# Substitutions in a minibinder against a DUF1259 protein

The target is a DUF1259 domain-containing protein from Bacillales.

Target sequence: MGKVKAKAKASPQFRRLCNRFSAILGGTEHEITRGPVCFVSRNRKFNASILGRKTTSPLVRYQLFSFESLNSSGRALCLGETALFQNQVNRLLSNLRKNGIKVTAVHNHWLFDNPRLMYIHWESIDNPIAFARKVKRSIAFLG

Starting minibinder sequence: GVELLKYYLYVEKDENGIEELILYFKLFDKDEKEKKLYAVEVPYSEDKEENKKKIIKKLKKILKDAPEVFEYLKKYVKYVIDNGKVIKDNEN

The predicted pose of the binder on its target:
């Protein structure tokens, strides 16, 4: 069991799919981890403070997307989440649901933030490119 | 300016089984110190001239502010299509 860097080798097809997935979602980087899992992150650019201190931390302003368990019919487990403002939650929820994406958690992360930051999470079994386009449309209004 | 880091032209099926011709490329924005990723796609055709025309048209719009990168990728796209070097499933 002592594998050093026991990453599953991703096929050229999976790597190209991950590149395309990331590009659609506006990712600046992506990573392929064990599974394989295509993992994409980007940071939103909004102003916020926590405990009276201004923050640009990725812990605060993140958007995350992934797919994994790609099967032979081209469907995968697709996951996502984003930071957003309180008044954006219901619209994003509606947009995701209109695209058949299951919304899972909606909550805050920080106790003393200004403005109030919320985090919404979603899941789907889908073709990763179709999922990425649905998510892109759903989150576009966030800016 | 921007720096071109990675690029390739390939064919992949969409969710409806229709083949798409896709130009993937990655730029580094030196001023923002940020990578930007692009996947430009058009329906894949037997007509090489149509494939080139459609990809280059979209590419020109995206790279209107980076003409040197546009000219480089245009040349690359023409070469790959004309010489039958477009990547297909199960090929490198």
């Amino acid at each position: 069991m002592g594998k050093v860097k026991a990453k599953a080798k991703a096929s050229p097809q999976f790597r190209r799919l991950c590149n395309r997935f990331s590009a659609i979602l506006g990712g600046t980087e992506h990573e392929i981890t064990r599974g394989p899992v295509c993992f994409v992150s980007r940071n939103r650019k909004f102003n916020a403070s926590i405990l009276g201190r201004k923050t640009t931390s990725p812990l605060v302003r993140y958007q995350l997307f992934s797919f994994e368990s790609l099967n032979s019919s081209g469907r995968a487990l697709c996951l996502g989440e984003t930071a957003l403002f309180q008044n954006q939650v219901n619209r994003l929820l509606s947009n995701l649901r209109k695209n058949g994406i299951k919304v899972t958690a909606v909550h805050n992360h920080w106790l003393f933030d200004n403005p109030r930051l919320m985090y919404i999470h979603w899941e789907s079994i889908d073709n990763p490119i179709a999922f990425a386009r649905k998510v892109k449309r759903s989150i576009a209004f966030l800016g | 300016g921007v720096e071109l880091l990675k690029y390739y032209l390939y064919v992949e099926k969409d969710e409806n089984g229709i083949e798409e011709l896709i130009l993937y490329f990655k730029l580094f924005d030196k001023d923002e110190k940020e990578k930007k990723l692009y996947a430009v796609e058009v329906p894949y055709s037997e007509d090489k001239e149509e494939n080139k025309k459609k990809i280059i048209k979209k590419l020109k719009k995206i790279l209107k502010d980076a003409p040197e990168v546009f000219e480089y990728l245009k040349k690359y796209v023409k070469y790959v299509i004309d010489n039958g070097k477009v990547i297909k499933d199960n090929e490198n």

All structures here are predicted, and every outcome comes from scoring those predicted interfaces, not from measurement.

## 1. E15→Q/E20→K

In the starting design, binder loop residue E15 rests against target N127 and A130, and binder E20, on strand 2, grazes target R20. The variant ranks far worse, so the starting design remains the current lead. No reliable binding pose is predicted. The pair removes two negative charges and puts a positive one near target R20, which suggests repulsion, although neither substitution is tested alone.

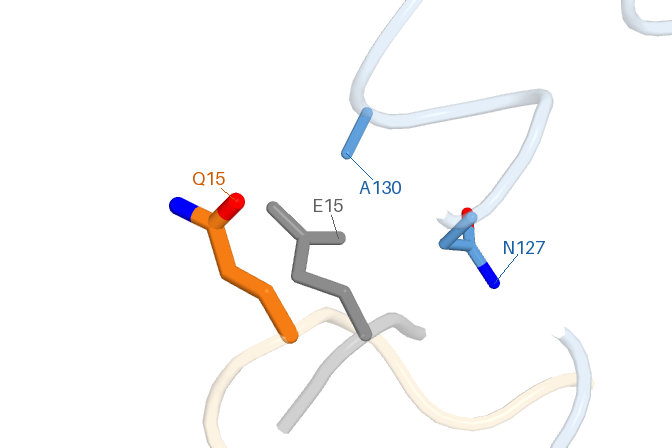
Binder E15→Q beside target N127 and A130, with the old side chain in gray, the new one in orange and target residues in blue. These views use one predicted model apiece and draw its polar contacts as dashes; the discussion ignores those that don't recur across predictions.

## 2. K6→E

Binder K6, on strand 1, makes only slight contact with target N19. Reversing its charge gives a variant that ranks better and becomes the current lead. E6 touches N19 just as lightly, and binder L37 loses its packing against target G27. No new contact explains the gain, but an acid probably suits the nearby target arginines R15, R16 and R20 better than a lysine does.

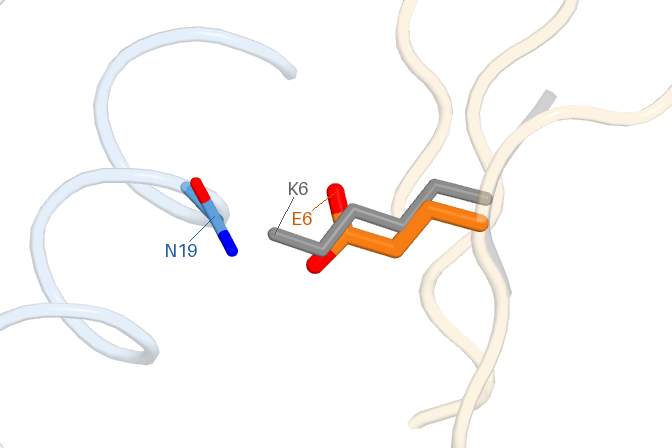
Binder K6→E with target N19.

## 3. A39→Q/D89→T

Binder A39, on strand 3, packs against target R20, while binder loop residue D89 lies against target Q13 and forms a salt bridge with target R16. By the score, this variant is far inferior to the current lead and is discarded. The prediction yields no dependable pose. Threonine cannot keep the salt bridge, and glutamine may be awkward to bury against the target helix. Either could account for the result.

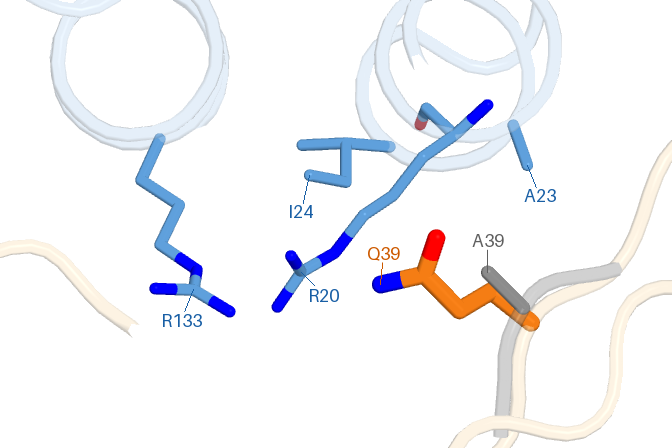
Binder A39→Q with target R20, A23, I24 and R133.

## 4. K35→S/Y38→Q

Both positions lie on binder strand 3, where K35 forms a salt bridge with target E29 and Y38 brushes target A23. The variant ranks far worse and is not kept. Its placement on the target is uncertain. Serine gives up the charge pair, and losing the aromatic ring may weaken the binder's own packing, but the two effects cannot be separated.

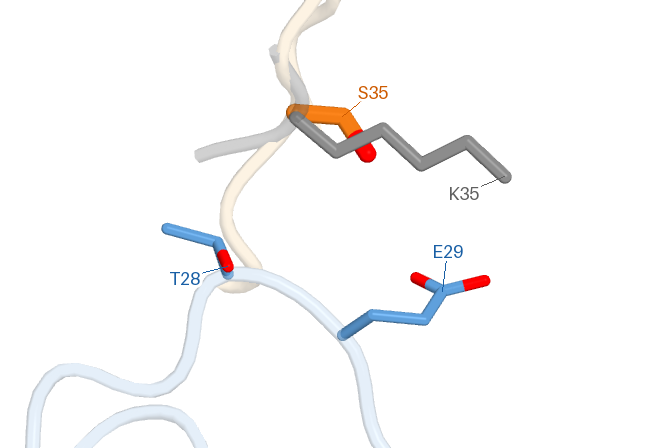
Binder K35→S with target T28 and E29.

## 5. K75→D

Binder K75 sits in helix 2 and has no persistent contact with the target. Aspartate here proves far inferior by the score, and the current lead stands. No credible pose emerges, and the contacts do not explain why. Aspartate is a poor helix former, so an effect on the binder's fold is possible.

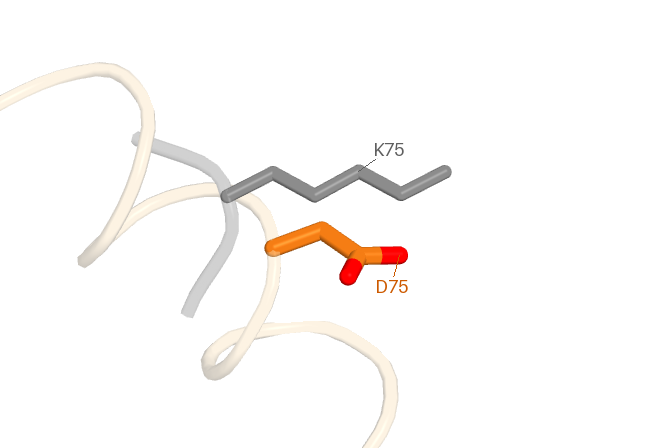
Binder K75→D, with no target residue close enough to draw.

## 6. L5→I/E6→L

On binder strand 1, L5 makes no consistent target contact and E6 lightly touches target N19. The double substitution ranks far worse than the current lead and is dropped. I5 still has no regular partner, while L6 packs against target G2, near the N terminus. Loss of the acid is a plausible cause, since glutamate also outranks lysine at this position, although L5→I may contribute.

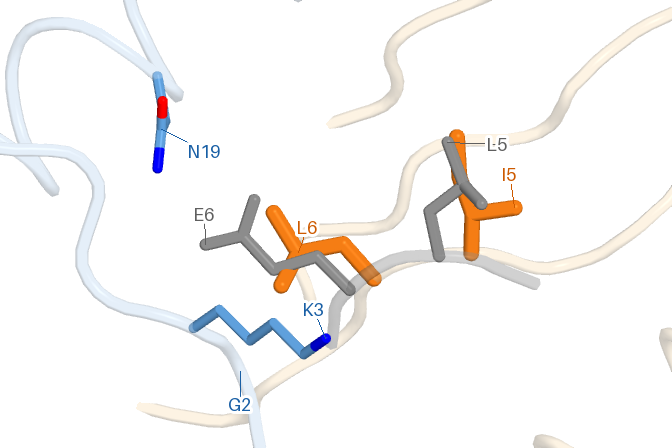
Binder L5→I/E6→L with target G2, K3 and N19.

## 7. L37→G/A39→L

Along binder strand 3, L37 packs against target A23 and T28, and A39 against target R20. This variant is superior by the score, and both substitutions pass into the current lead. G37 barely reaches A23, whereas L39 covers target R20, A23 and I24. Leucine appears well matched to the nonpolar patch formed by A23, I24 and the aliphatic stem of R20. Removing the bulk at position 37 may help it settle there, so the gain belongs to the pair.

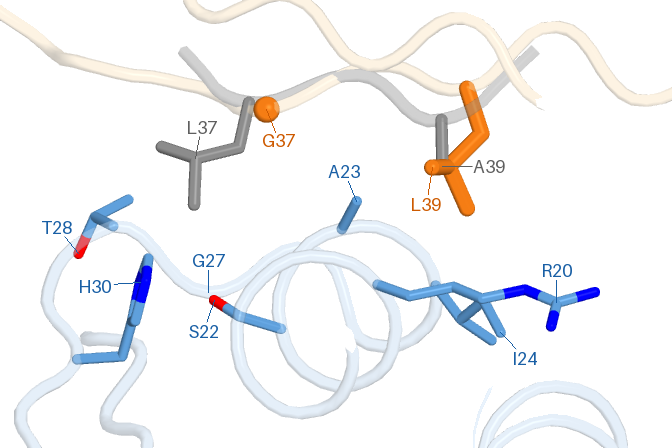
Binder L37→G/A39→L with target R20, A23, I24 and T28 among the residues drawn.

## 8. K75→D

The helix 2 substitution recurs, now on the lead carrying G37 and L39, where binder K75 still lacks a stable target contact. It again ranks far worse and is rejected. Once more the binder cannot be placed reliably. The same result on two backgrounds suggests an indirect effect, perhaps on the helix, that the contacts do not reveal.

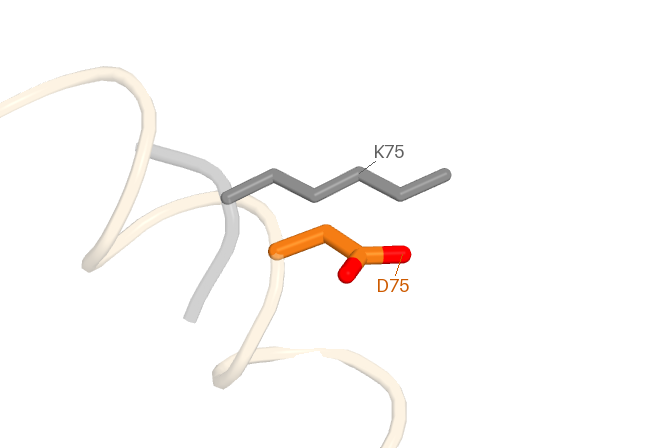
Binder K75→D, shown without target residues because none is near enough.

## 9. E20→S

Binder E20, on strand 2, has only a marginal contact with target R20. With serine in its place the design ranks worse, so E20 stays. S20 makes no lasting target contact. Charges attract even without close packing, so the glutamate probably contributes more than its light contact implies. This also fits the result of variant 1, which puts lysine here.

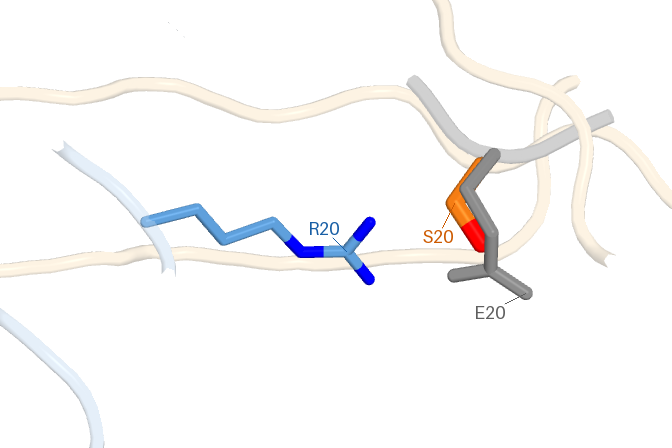
Binder E20→S with target R20.

## 10. F70→Y/Y72→K

Binder F70 and Y72 belong to helix 2, and neither regularly touches the target. The variant ranks about level with the current lead, which is retained. Y70 and K72 also stay clear of the target. Their distance from the interface is consistent with the neutral result, and the helix evidently tolerates some changes in the model.

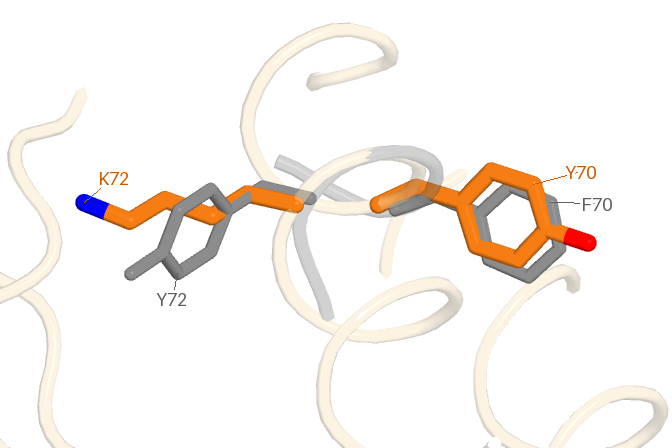
Binder F70→Y/Y72→K, with no target residue within drawing range.

## 11. I87→V

Binder I87, in the C-terminal loop, just reaches target R16. The score is essentially unchanged by valine, and the substitution is not adopted. V87, shorter by one carbon, no longer holds that contact, which suggests the contact matters little.

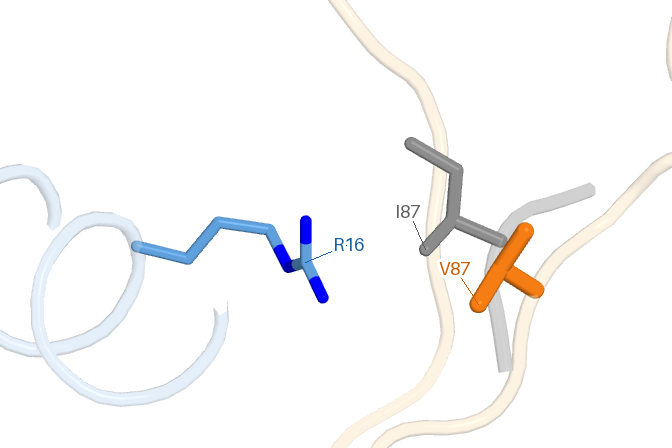
Binder I87→V with target R16.

## 12. D89→W

In the current lead, binder loop residue D89 touches target Q13 and R16 only lightly. The tryptophan variant is inferior by the score and is set aside. W89 is no more closely engaged with those residues, although binder K36 gains packing against target T28. The large ring apparently offers nothing to replace a negative charge near R16. Threonine in variant 3 removes the same charge.

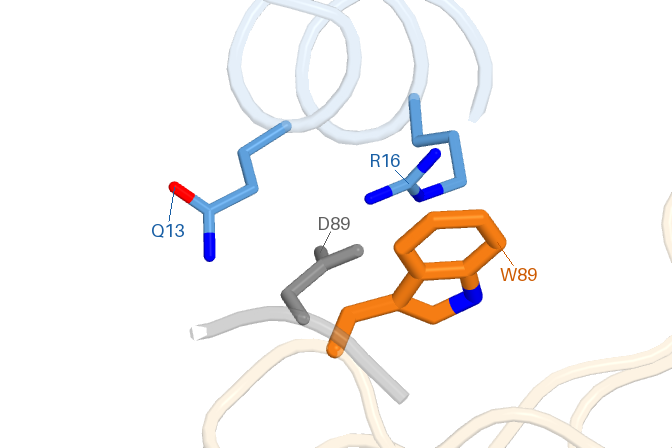
Binder D89→W with target Q13 and R16.

## 13. Y24→N/I87→T

Binder Y24, on strand 2, packs against target N19, and binder I87 skims target R16. Together the substitutions rank far worse, leaving the current lead in place. The model finds no convincing pose. Because position 87 tolerates valine, loss of the broad tyrosine ring is the likelier cause, but a polar threonine at 87 may carry its own cost.

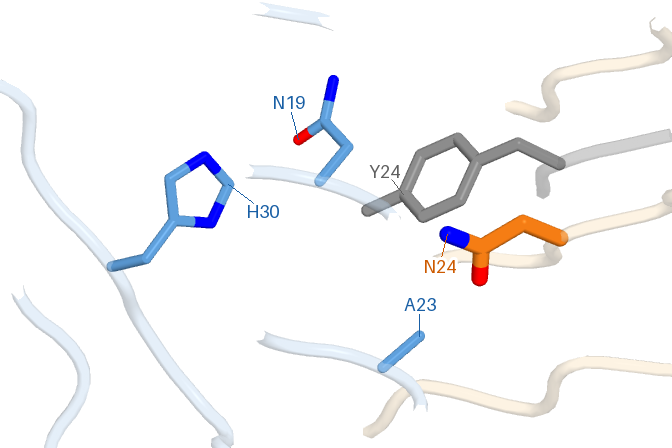
Binder Y24→N with target N19, A23 and H30.

## 14. E41→K

Binder E41, on strand 3, forms salt bridges with both target R20 and target R133. This single charge reversal is far inferior by the score and is not carried forward. No well-defined pose remains. Lysine presumably replaces two attractions with repulsion from both arginines, which points to E41 as an anchor of the predicted interface.

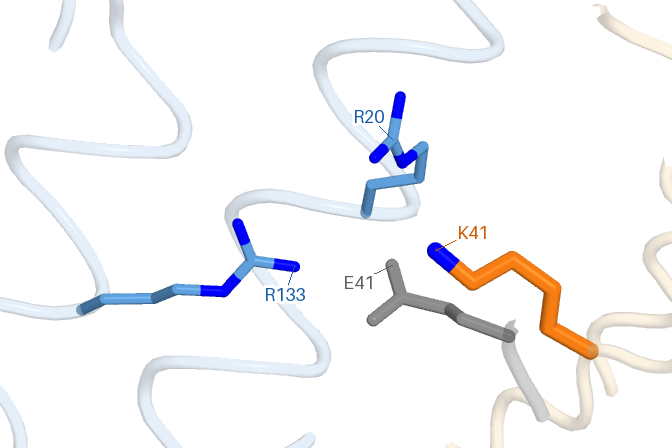
Binder E41→K with target R20 and R133.

## 15. L39→H/E41→V

On binder strand 3, L39 covers target R20, A23 and I24, and E41 bridges target R20 and R133. Relative to the current lead the variant ranks far worse, and both residues are kept as they were. H39 packs against target N19 and R20 but leaves A23 and I24, while V41 only grazes R20. Binder E12 also loses its salt bridge to target R20. The combined loss of nonpolar packing and charge pairing probably explains the drop.

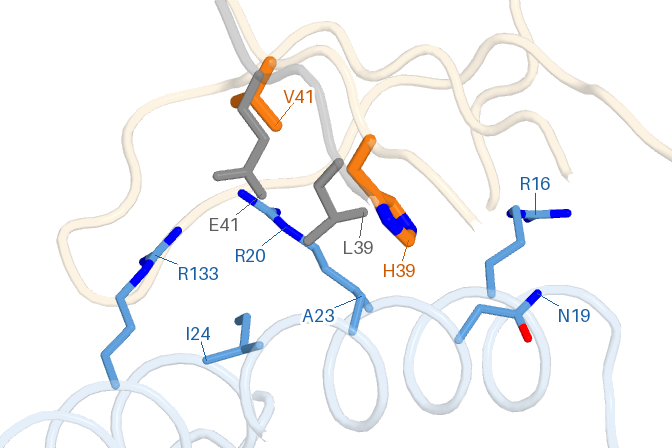
Binder L39→H/E41→V with target N19, R20, A23, I24 and R133 among the residues drawn.

## 16. E12→P

Binder E12, in the loop after strand 1, forms a salt bridge with target R20. The proline variant ranks better and takes over as the current lead. P12 makes only faint contact with R20, so the contacts do not account for the improvement. Proline may stiffen the loop in a useful shape, and the lost bridge may be dispensable with binder E20 and E41 close to the same arginine.

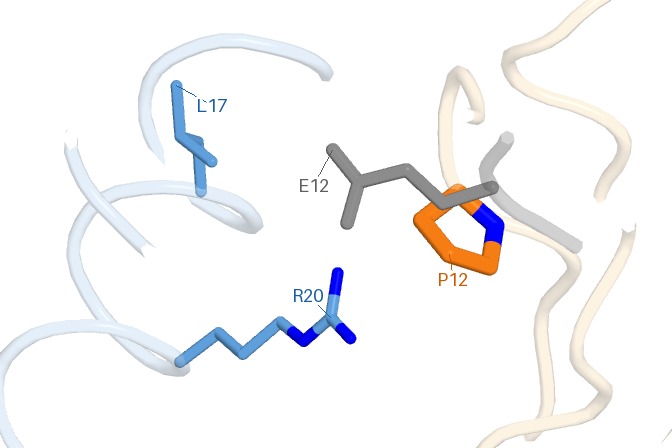
Binder E12→P with target L17 and R20.

## 17. K26→M

Binder K26, on strand 2, lightly contacts target H30. Methionine leaves the ranking about the same, and the current lead keeps its lysine. M26 touches H30 no more firmly, suggesting that this peripheral position accepts a long side chain with or without a charge.

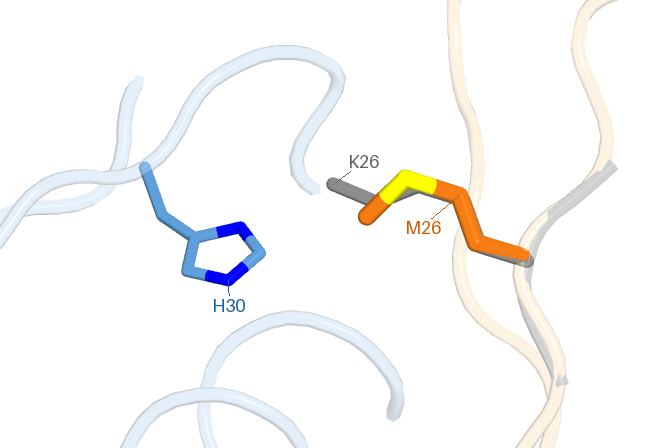
Binder K26→M with target H30.

## Final design and target preferences

The best design is variant 16, which carries K6→E/E12→P/L37→G/A39→L. It ranks far better than the starting design, and its interface is predicted with confidence.

Final sequence: GVELLEYYLYVPKDENGIEELILYFKLFDKDEKEKKGYLVEVPYSEDKEENKKKIIKKLKKILKDAPEVFEYLKKYVKYVIDNGKVIKDNEN

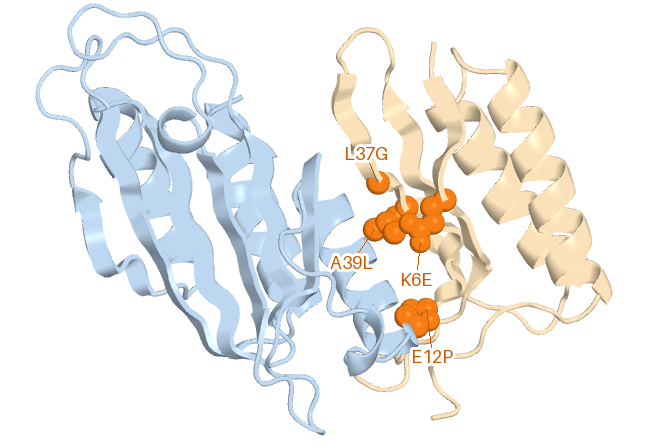
The final complex, with the target in pale blue, the binder in pale orange and side chains that differ from the start as orange spheres.

The predictions favor a binder that lays its strands across the target helix running from Q13 to I24 and meets its arginines with acids. Binder E41 pairs with target R20 and R133. In the final model, binder E6 also forms a salt bridge with target R15, binder E20 with target R20, and binder D89 with target R16. Binder E32 and E34 pair with target K45, although neither is varied.

Between these charges, the predictions favor nonpolar and aromatic packing. Leucine at binder position 39, introduced together with glycine at 37, covers target R20, A23 and I24, and binder Y24 lies against target N19. Three unvaried binder residues add to this surface: Y8 and Y10 pack against target R16, Y8 also hydrogen-bonds to target N19, and I22 packs against target R20.

The predictions disfavor removing or reversing the negative charge at binder positions 6, 20, 41 and 89. Polar replacements at binder positions 24 and 39 and the K35→S/Y38→Q pair also fare badly, though all are seen only as double substitutions. Contacts alone are an incomplete guide: proline is preferred at binder position 12 despite costing a salt bridge, and aspartate is best avoided at position 75 even though that site lies away from the target.